# Point mutations in a nanobody against a *Vagococcus elongatus* esterase domain

The target was the SGNH hydrolase-type esterase domain-containing protein from *Vagococcus elongatus*.

Target sequence: MLVSKKGWNNLTKIILFGDSITAGWNEEGITDALTSKVAAIFPEDHIINAGIPGDTTSDGLKRLEAHVLRYQPDIVTLFFGANDVAIDRLISLNKYLANMVDIIEKIGPEKVILFSAPYTKQAIRKFDRPLSRCRKFSDGLAELAEEKGLPFVNVLDEMINSERADEWLQEDGLHFSDYGYQRLGELFTQKIMEKKRELNND

Starting nanobody, numbered sequentially rather than by an antibody scheme: QVKLEESGGGLVQAGGSLRLSCAASGSTSGIDPMGWFRQAPGKEREFVADIFLLNGDTYYADSVKGRFTIYRDNYKNTVYLQMNSLKPEDTAVYYCNALIRGSSDEYWGQGTQVTVSS

Computed backbone of the complex, before any changes:
Amino acid sequence: MLVSKKGWNNLTKIILFGDSITAGWNEEGITDALTSKVAAIFPEDHIINAGIPGDTTSDGLKRLEAHVLRYQPDIVTLFFGANDVAIDRLISLNKYLANMVDIIEKIGPEKVILFSAPYTKQAIRKFDRPLSRCRKFSDGLAELAEEKGLPFVNVLDEMINSERADEWLQEDGLHFSDYGYQRLGELFTQKIMEKKRELNND
Amino acid sequence: QVKLEESGGGLVQAGGSLRLSCAASGSTSGIDPMGWFRQAPGKEREFVADIFLLNGDTYYADSVKGRFTIYRDNYKNTVYLQMNSLKPEDTAVYYCNALIRGSSDEYWGQGTQVTVSS
């Protein structure tokens, strides 16, 4: 028997919780575009993708028990916002933040990593997902994360500060390109690695 | 469209064992996980066990840990619940449940009665 002791390289149960971007949506439908990036860095861990196309934080809250809590995860990435900012979904910033607080509290704050709403390609999406709402929701979540001392990735800022924000996106201006998933995977794995170190140093 | 068909329920004395089966048919390619819930008379439906078909991970309610085992057929979309050391408190209608990866869609069987006599 090989000496692969769990005590040093503990198996971690990781749930990627979010919408179509988490689900790896492209022209072929649901794919492993995000999950594969995470699994490549953590091949011994249990990665569960709980992304559902079209979901808002309200939808996430409704399915939280069935898709997340039931499995007693160690780490949950919480990546909603791309649909909450959509004007026709009628979700205020206060509602988005209240939903996030409820989700965080039910999961356990020590388990979560927060990801902001992303940038959307404004040439296409300014009427349904204007940058002003993307910014408002991302800033609001950043403030919540700071107040609660939670790990946070500002996806909007990462996209804008790259000065190649449109390249992260497919032609529809919303779903992520192959380039976008490479970058998103790097953000996910960096934060998951930091969280795993935090859990293991106890 | 997914159809779930349970079997294996019945009457058993306390301390006994039963095995439930759930066969999924129809558009089954996206199912993950499959599992079991139960509902005793006058009570809310409660989670019993799940198995993730892709990686084999299993999850159990605290009330059944160590007594119940969920497992799958390697070549079929069929999931089994082995119930050992049964107690009168386990008396319920047992429902098979399936979730669809990437969807809020959820499917339920019609249920199978398990009765544990003292």

All structures and binding effects described here were computed, and none was measured.

## P33->D

The first mutant carried P33->D in CDR1. The predicted verdict was a large loss against the starting design, the initial incumbent. The proline had only grazed target Y71, and with aspartate the complex could not be modelled reliably. Exchanging a rigid ring for a charged side chain may have unsettled the loop, so the starting design was kept.

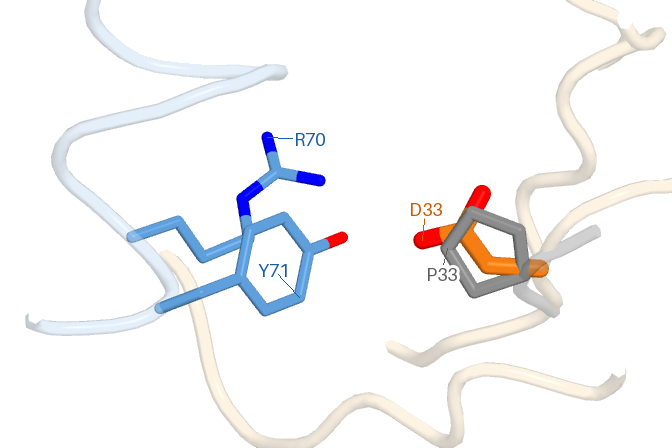
P33->D is overlaid on the earlier pose near target R70 and Y71, with the old side chain gray, the new one orange and target residues blue. Throughout, dashed lines are the polar contacts of just the one model drawn; the text counts only contacts that most of the models share.

## G102->A

The interaction made by the G102->A mutant lost predicted strength against the incumbent. This CDR3 glycine lay in faint contact with target I30, G51, I52 and P53, whereas alanine left the binding mode uncertain. Even a methyl group may have been too much here, or the loop may have needed backbone angles that glycine reaches most easily.

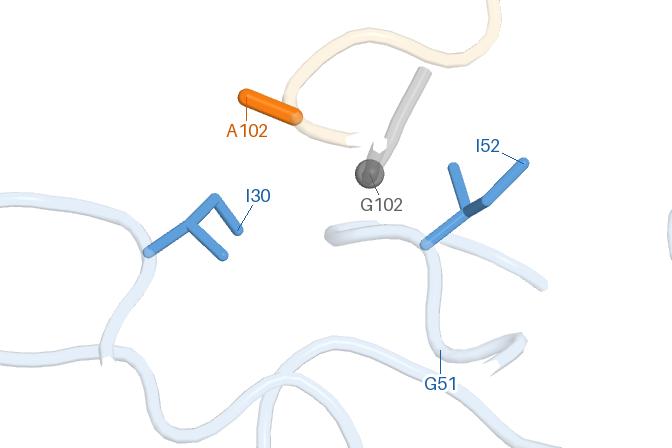
G102->A is overlaid on the earlier pose beside target I30, G51 and I52.

## S104->F

For S104->F, also in CDR3, computed binding was weaker than the incumbent's. The serine had just brushed target I52. A phenyl ring offered more nonpolar surface, but no dependable arrangement of the two proteins emerged, and the contacts could not explain the loss.

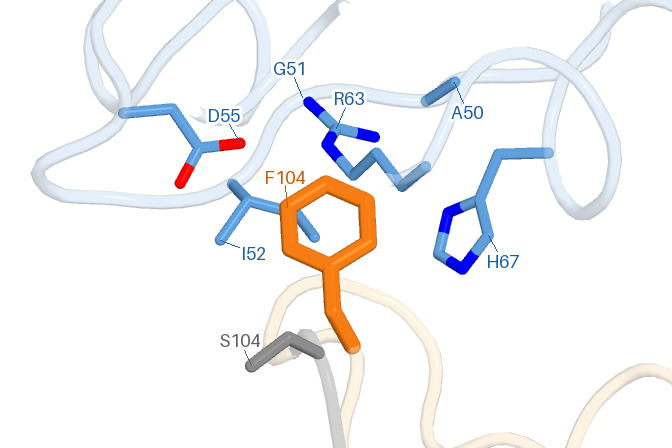
S104->F is laid onto the earlier pose among target A50, G51, I52, D55, R63 and H67.

## P33->I

The P33->I mutation was assessed next, and the predicted verdict was a loss. Isoleucine kept the position nonpolar, yet the proline's light touch on target Y71 gave way to an unreliable model. Charge alone therefore seemed unlikely to account for the earlier result with aspartate.

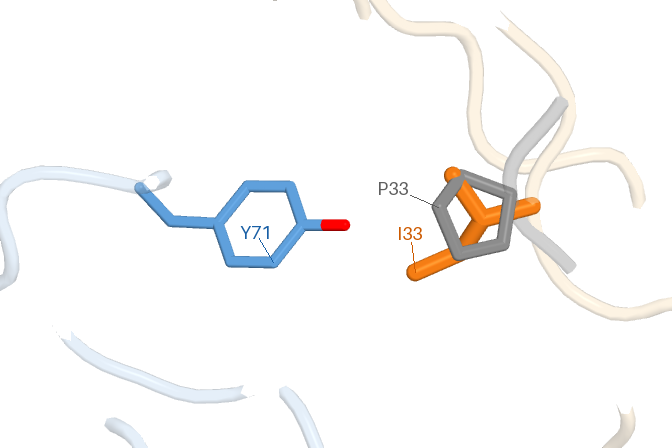
P33->I is shown next to target Y71.

## P33->F

With P33->F, the modelled interaction lost strength against the incumbent. An aromatic ring might in principle have stacked against target Y71, but the nanobody found no convincing placement. Acidic, branched and aromatic replacements had all fared worse, suggesting that the proline mattered more for shaping CDR1 than for its marginal contact.

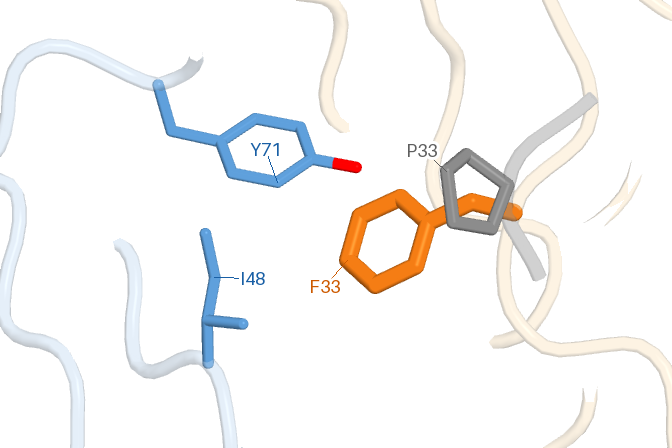
P33->F is shown with target I48 and Y71.

## G102->R

Binding of the G102->R mutant was predicted to be weaker than that of the incumbent. A long, charged side chain replaced the glycine that skimmed target I30 and the G51 to P53 stretch, and the docking became uncertain. As with alanine, a lack of room or of backbone freedom was a plausible cause.

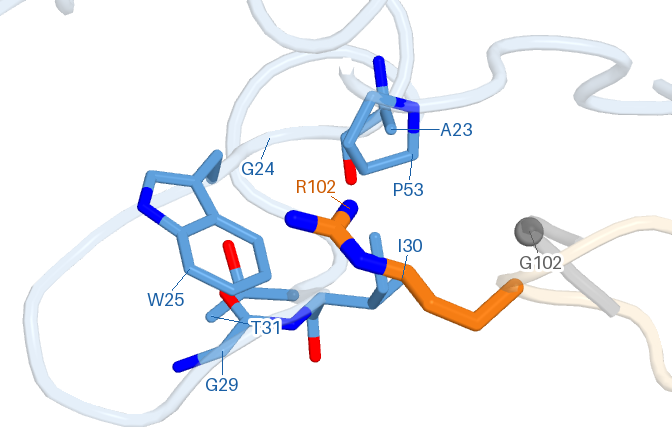
G102->R is overlaid on the earlier pose amid target A23, G24, W25, G29, I30, T31 and P53.

## L99->I

For L99->I in CDR3, the computed verdict was a loss. The leucine had made glancing contact with target A66, H67 and R70, and its isomer yielded no trustworthy complex. Isoleucine branches closer to the backbone and offers nothing polar to this helical patch, although such faint contacts did not establish a cause.

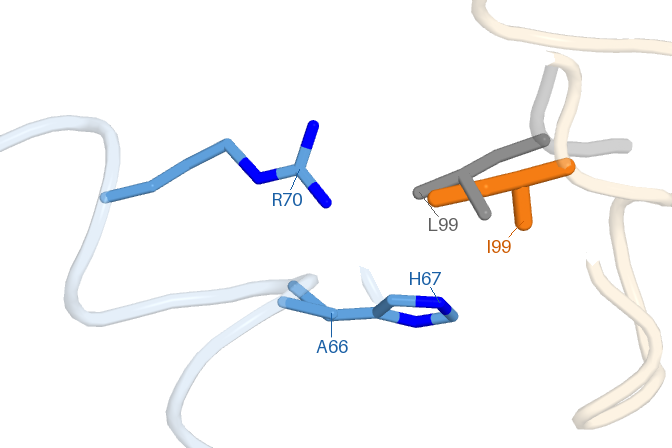
L99->I is shown beside target A66, H67 and R70.

## D57->T

The D57->T mutant, altered in CDR2, made a weaker predicted interaction than the incumbent. The aspartate had rested against target H46 and formed a hydrogen bond with it, while threonine left the pose in doubt. Its branched shape and shorter polar reach may have suited the histidine less well.

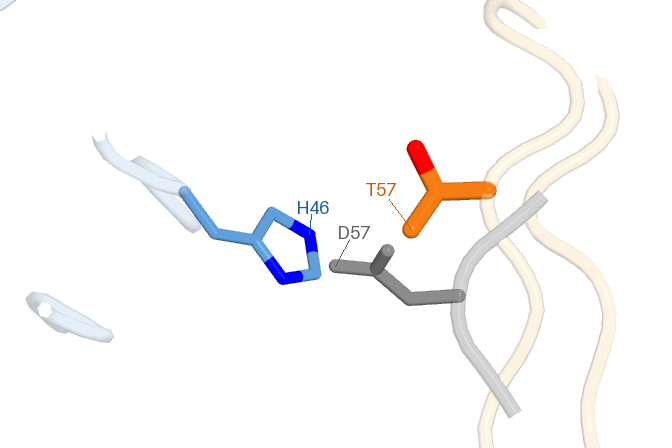
D57->T is shown next to target H46.

## D50->W

When D50->W was introduced into CDR2, modelled binding fell below the incumbent's. The aspartate had formed a salt bridge with target R70 and had lain against target Y71, to which it was hydrogen-bonded. With tryptophan, no reliable complex was found. The bulky indole could not replace a carboxylate's chemistry and probably crowded the site.

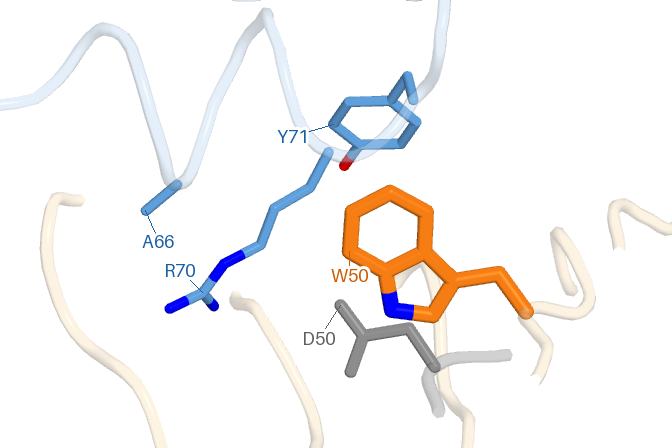
D50->W is shown with target A66, R70 and Y71.

## S104->Y

The predicted verdict on S104->Y was a gain. Where serine had scarcely reached target I52, tyrosine lay against target I52, D55 and R63 and made a hydrogen bond to D55, and the nanobody settled into a somewhat different pose. Since phenylalanine had lost ground at this position, the hydroxyl appeared to be what made a ring useful on this partly charged surface. This mutant became the incumbent.

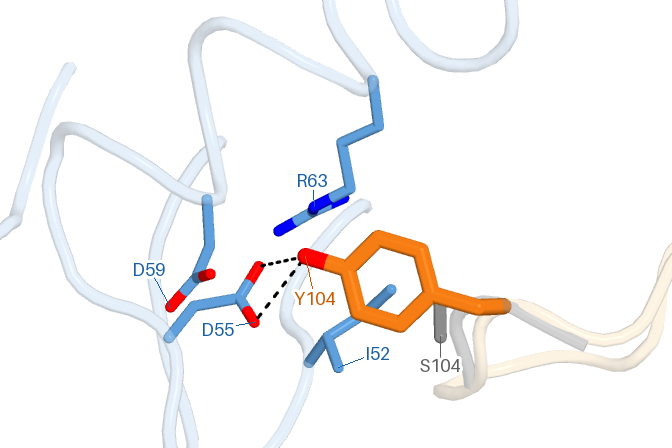
S104->Y is shown among target I52, D55, D59 and R63.

## Y104->M

The interaction of the Y104->M mutant was computed to lose strength against the new incumbent. Methionine preserved contact with target I52 and R63 but gave up both the packing and the hydrogen bond with target D55. Elsewhere, binder Y59 gained a hydrogen bond to target H46, which evidently did not compensate. Nonpolar contact alone seemed insufficient, and the tyrosine stayed.

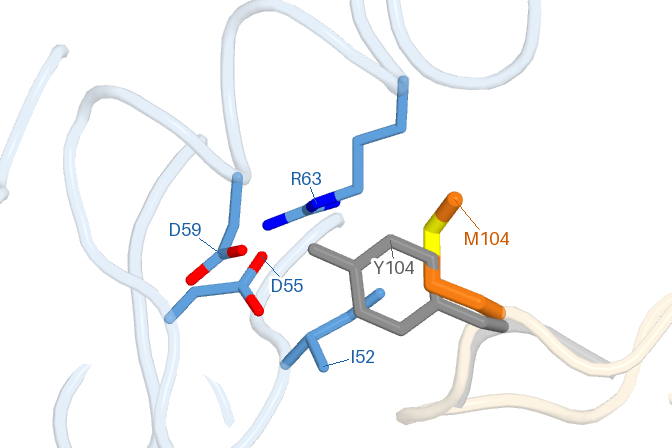
Y104->M is shown with target I52, D55, D59 and R63.

## L99->R

With L99->R, predicted binding was far stronger than the incumbent's. In the current pose, leucine had only brushed target A66, H67 and Y71. Arginine lay against H67 and formed hydrogen bonds with both H67 and Y71, despite bringing its positive charge near target R70. Its length and hydrogen-bond donors, which leucine and isoleucine lack, probably outweighed that repulsion. R99 was carried forward alongside Y104.

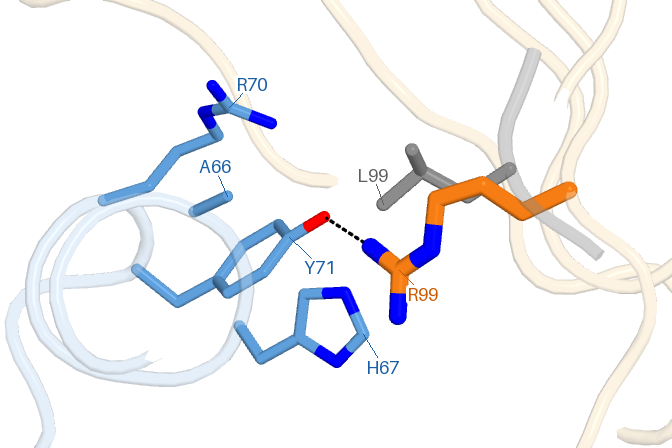
L99->R is shown beside target A66, H67, R70 and Y71.

## D50->R

The D50->R mutation drew a predicted verdict of a large loss. In this incumbent, the aspartate no longer had its salt bridge to target R70, but it still contacted and hydrogen-bonded to target Y71. Arginine left no credible binding mode. Like tryptophan, it was probably too large, and it also added positive charge to a region already holding target R70 and binder R99.

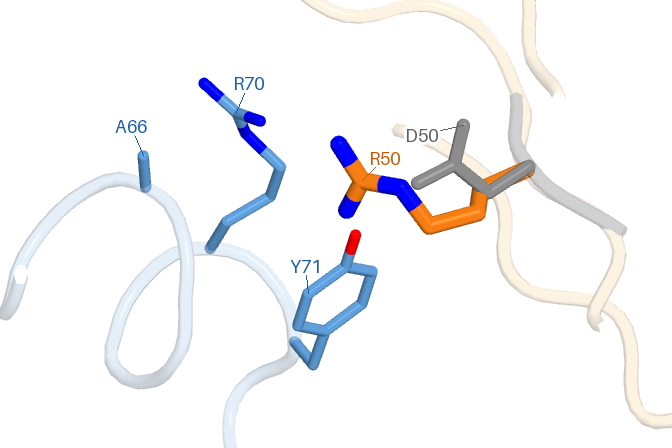
D50->R is overlaid on the earlier pose near target A66, R70 and Y71.

## Y59->K

The modelled interaction of the Y59->K mutant lost much of its strength against the incumbent. This CDR2 tyrosine had rested on target I48 and Y71, and with lysine the complex could not be placed with any certainty. A flexible, charged chain was presumably a poor substitute for a flat ring on that largely nonpolar surface.

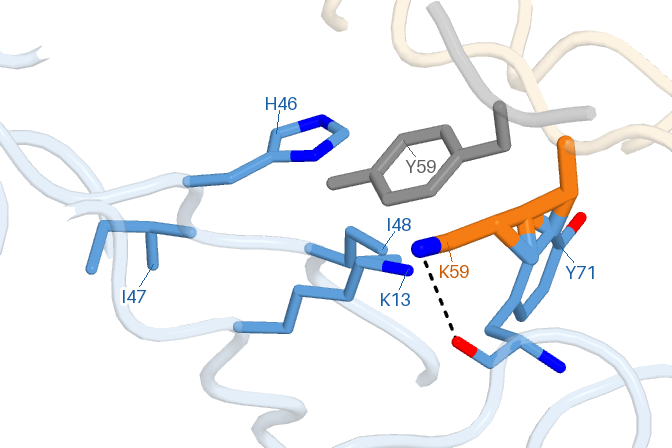
Y59->K is shown with target K13, H46, I47, I48 and Y71.

## Y104->F

Binding of the Y104->F mutant was expected to be weaker than the incumbent's. By this stage the tyrosine was hydrogen-bonded to target R63 as well as D55. Phenylalanine lost those bonds and its contact with target I52 and D55, lying instead against target R63 and H67. Binder R99 gained a hydrogen bond to the backbone of target A66, without making up the difference. The mutation isolated the hydroxyl, which apparently held the ring in place.

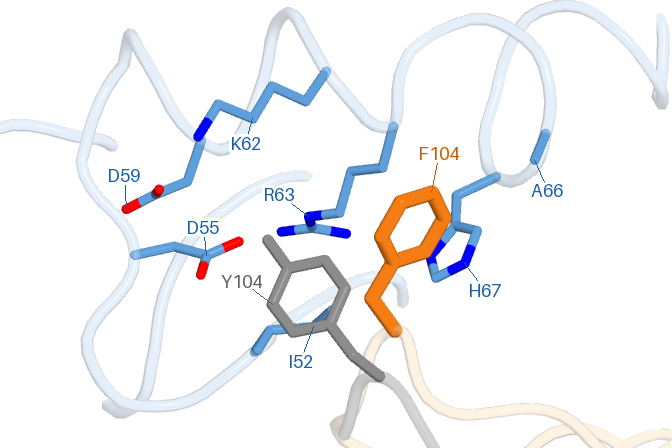
Y104->F is shown among target I52, D55, D59, K62, R63, A66 and H67.

## G102->L

For G102->L, the computed verdict was a large loss. Leucine turned the glycine's faint contacts into real packing against target I30 and P53. However, binder F52 came away from target I48, binder D57 from target H46, and binder Y104 from target I52. The added bulk seemed to prop the interface apart, consistent with the losses for alanine and arginine, so a local improvement came at a wider cost.

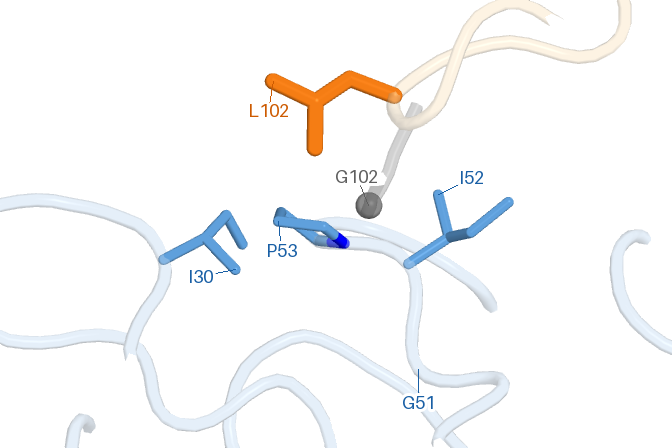
G102->L is shown beside target I30, G51, I52 and P53.

## F52->L

The F52->L mutant, altered in CDR2, made a far weaker predicted interaction than the incumbent. Leucine touched target I48 and Y71 just as phenylalanine had, but the nanobody moved. Its framework residue F37 lost contact with target R70, and its Y59 lost contact with target I48. The broad ring had probably set the spacing on which those other contacts depended.

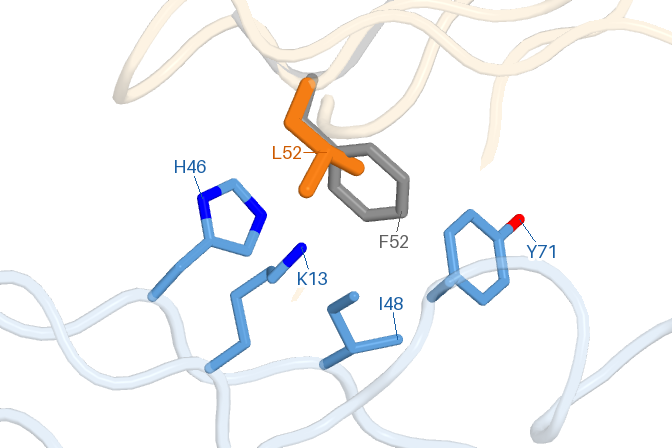
F52->L is shown with target K13, H46, I48 and Y71, with the old binder laid onto the new pose.

## D57->N

With D57->N, computed binding was stronger than that of the incumbent. The aspartate had by now been touching target H46 without a hydrogen bond, and asparagine kept that contact. The changes lay elsewhere: binder Y59 gained a hydrogen bond to H46, and binder R99 no longer sat close to the positive charge of target R70. Unlike threonine, asparagine preserved the aspartate's shape while removing its charge, which may have allowed a small favorable adjustment. The mutation was kept.

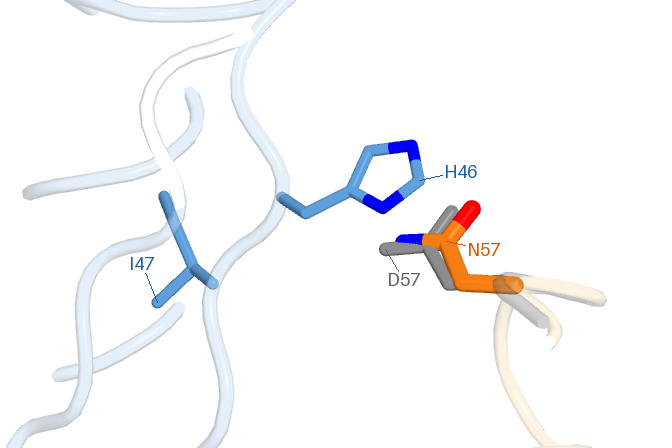
D57->N is shown next to target H46 and I47.

## The resulting design

The best design overall combined S104->Y, L99->R and D57->N. Its predicted binding was far stronger than that of the starting nanobody, and its interface was modelled with confidence.

Final sequence: QVKLEESGGGLVQAGGSLRLSCAASGSTSGIDPMGWFRQAPGKEREFVADIFLLNGNTYYADSVKGRFTIYRDNYKNTVYLQMNSLKPEDTAVYYCNARIRGSYDEYWGQGTQVTVSS

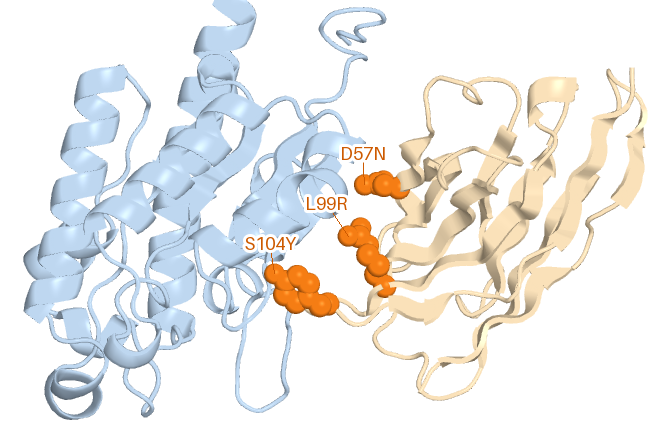
The whole final complex is shown with the target pale blue, the binder pale orange and the side chains that differ from the start as orange spheres.

## What this target wants from a binder

The predictions favored an interface built around target Y71, with aromatic residues at binder positions 52 and 59 covering it and target I48. They favored a small hydrogen-bonding aspartate at binder position 50, also facing Y71, and asparagine at position 57, beside target H46. Binder F37 and F47 lay against target R70, and binder R101 against target I30, although these positions were never varied.

In CDR3, the models preferred side chains that could both pack and form hydrogen bonds. Arginine at position 99 reached target H67 and Y71, while tyrosine at position 104 covered target I52 and bonded to target D55 and R63.

The predictions argued against replacing binder P33 or G102, whose sparse contacts concealed a probable structural role. They also disfavored bulk at binder position 50, the loss of a ring at 52 or 59, β-branched residues at 57 or 99, and side chains lacking the tyrosine's polar tip at 104. A new contact was no guarantee of better predicted binding when established ones were lost with it.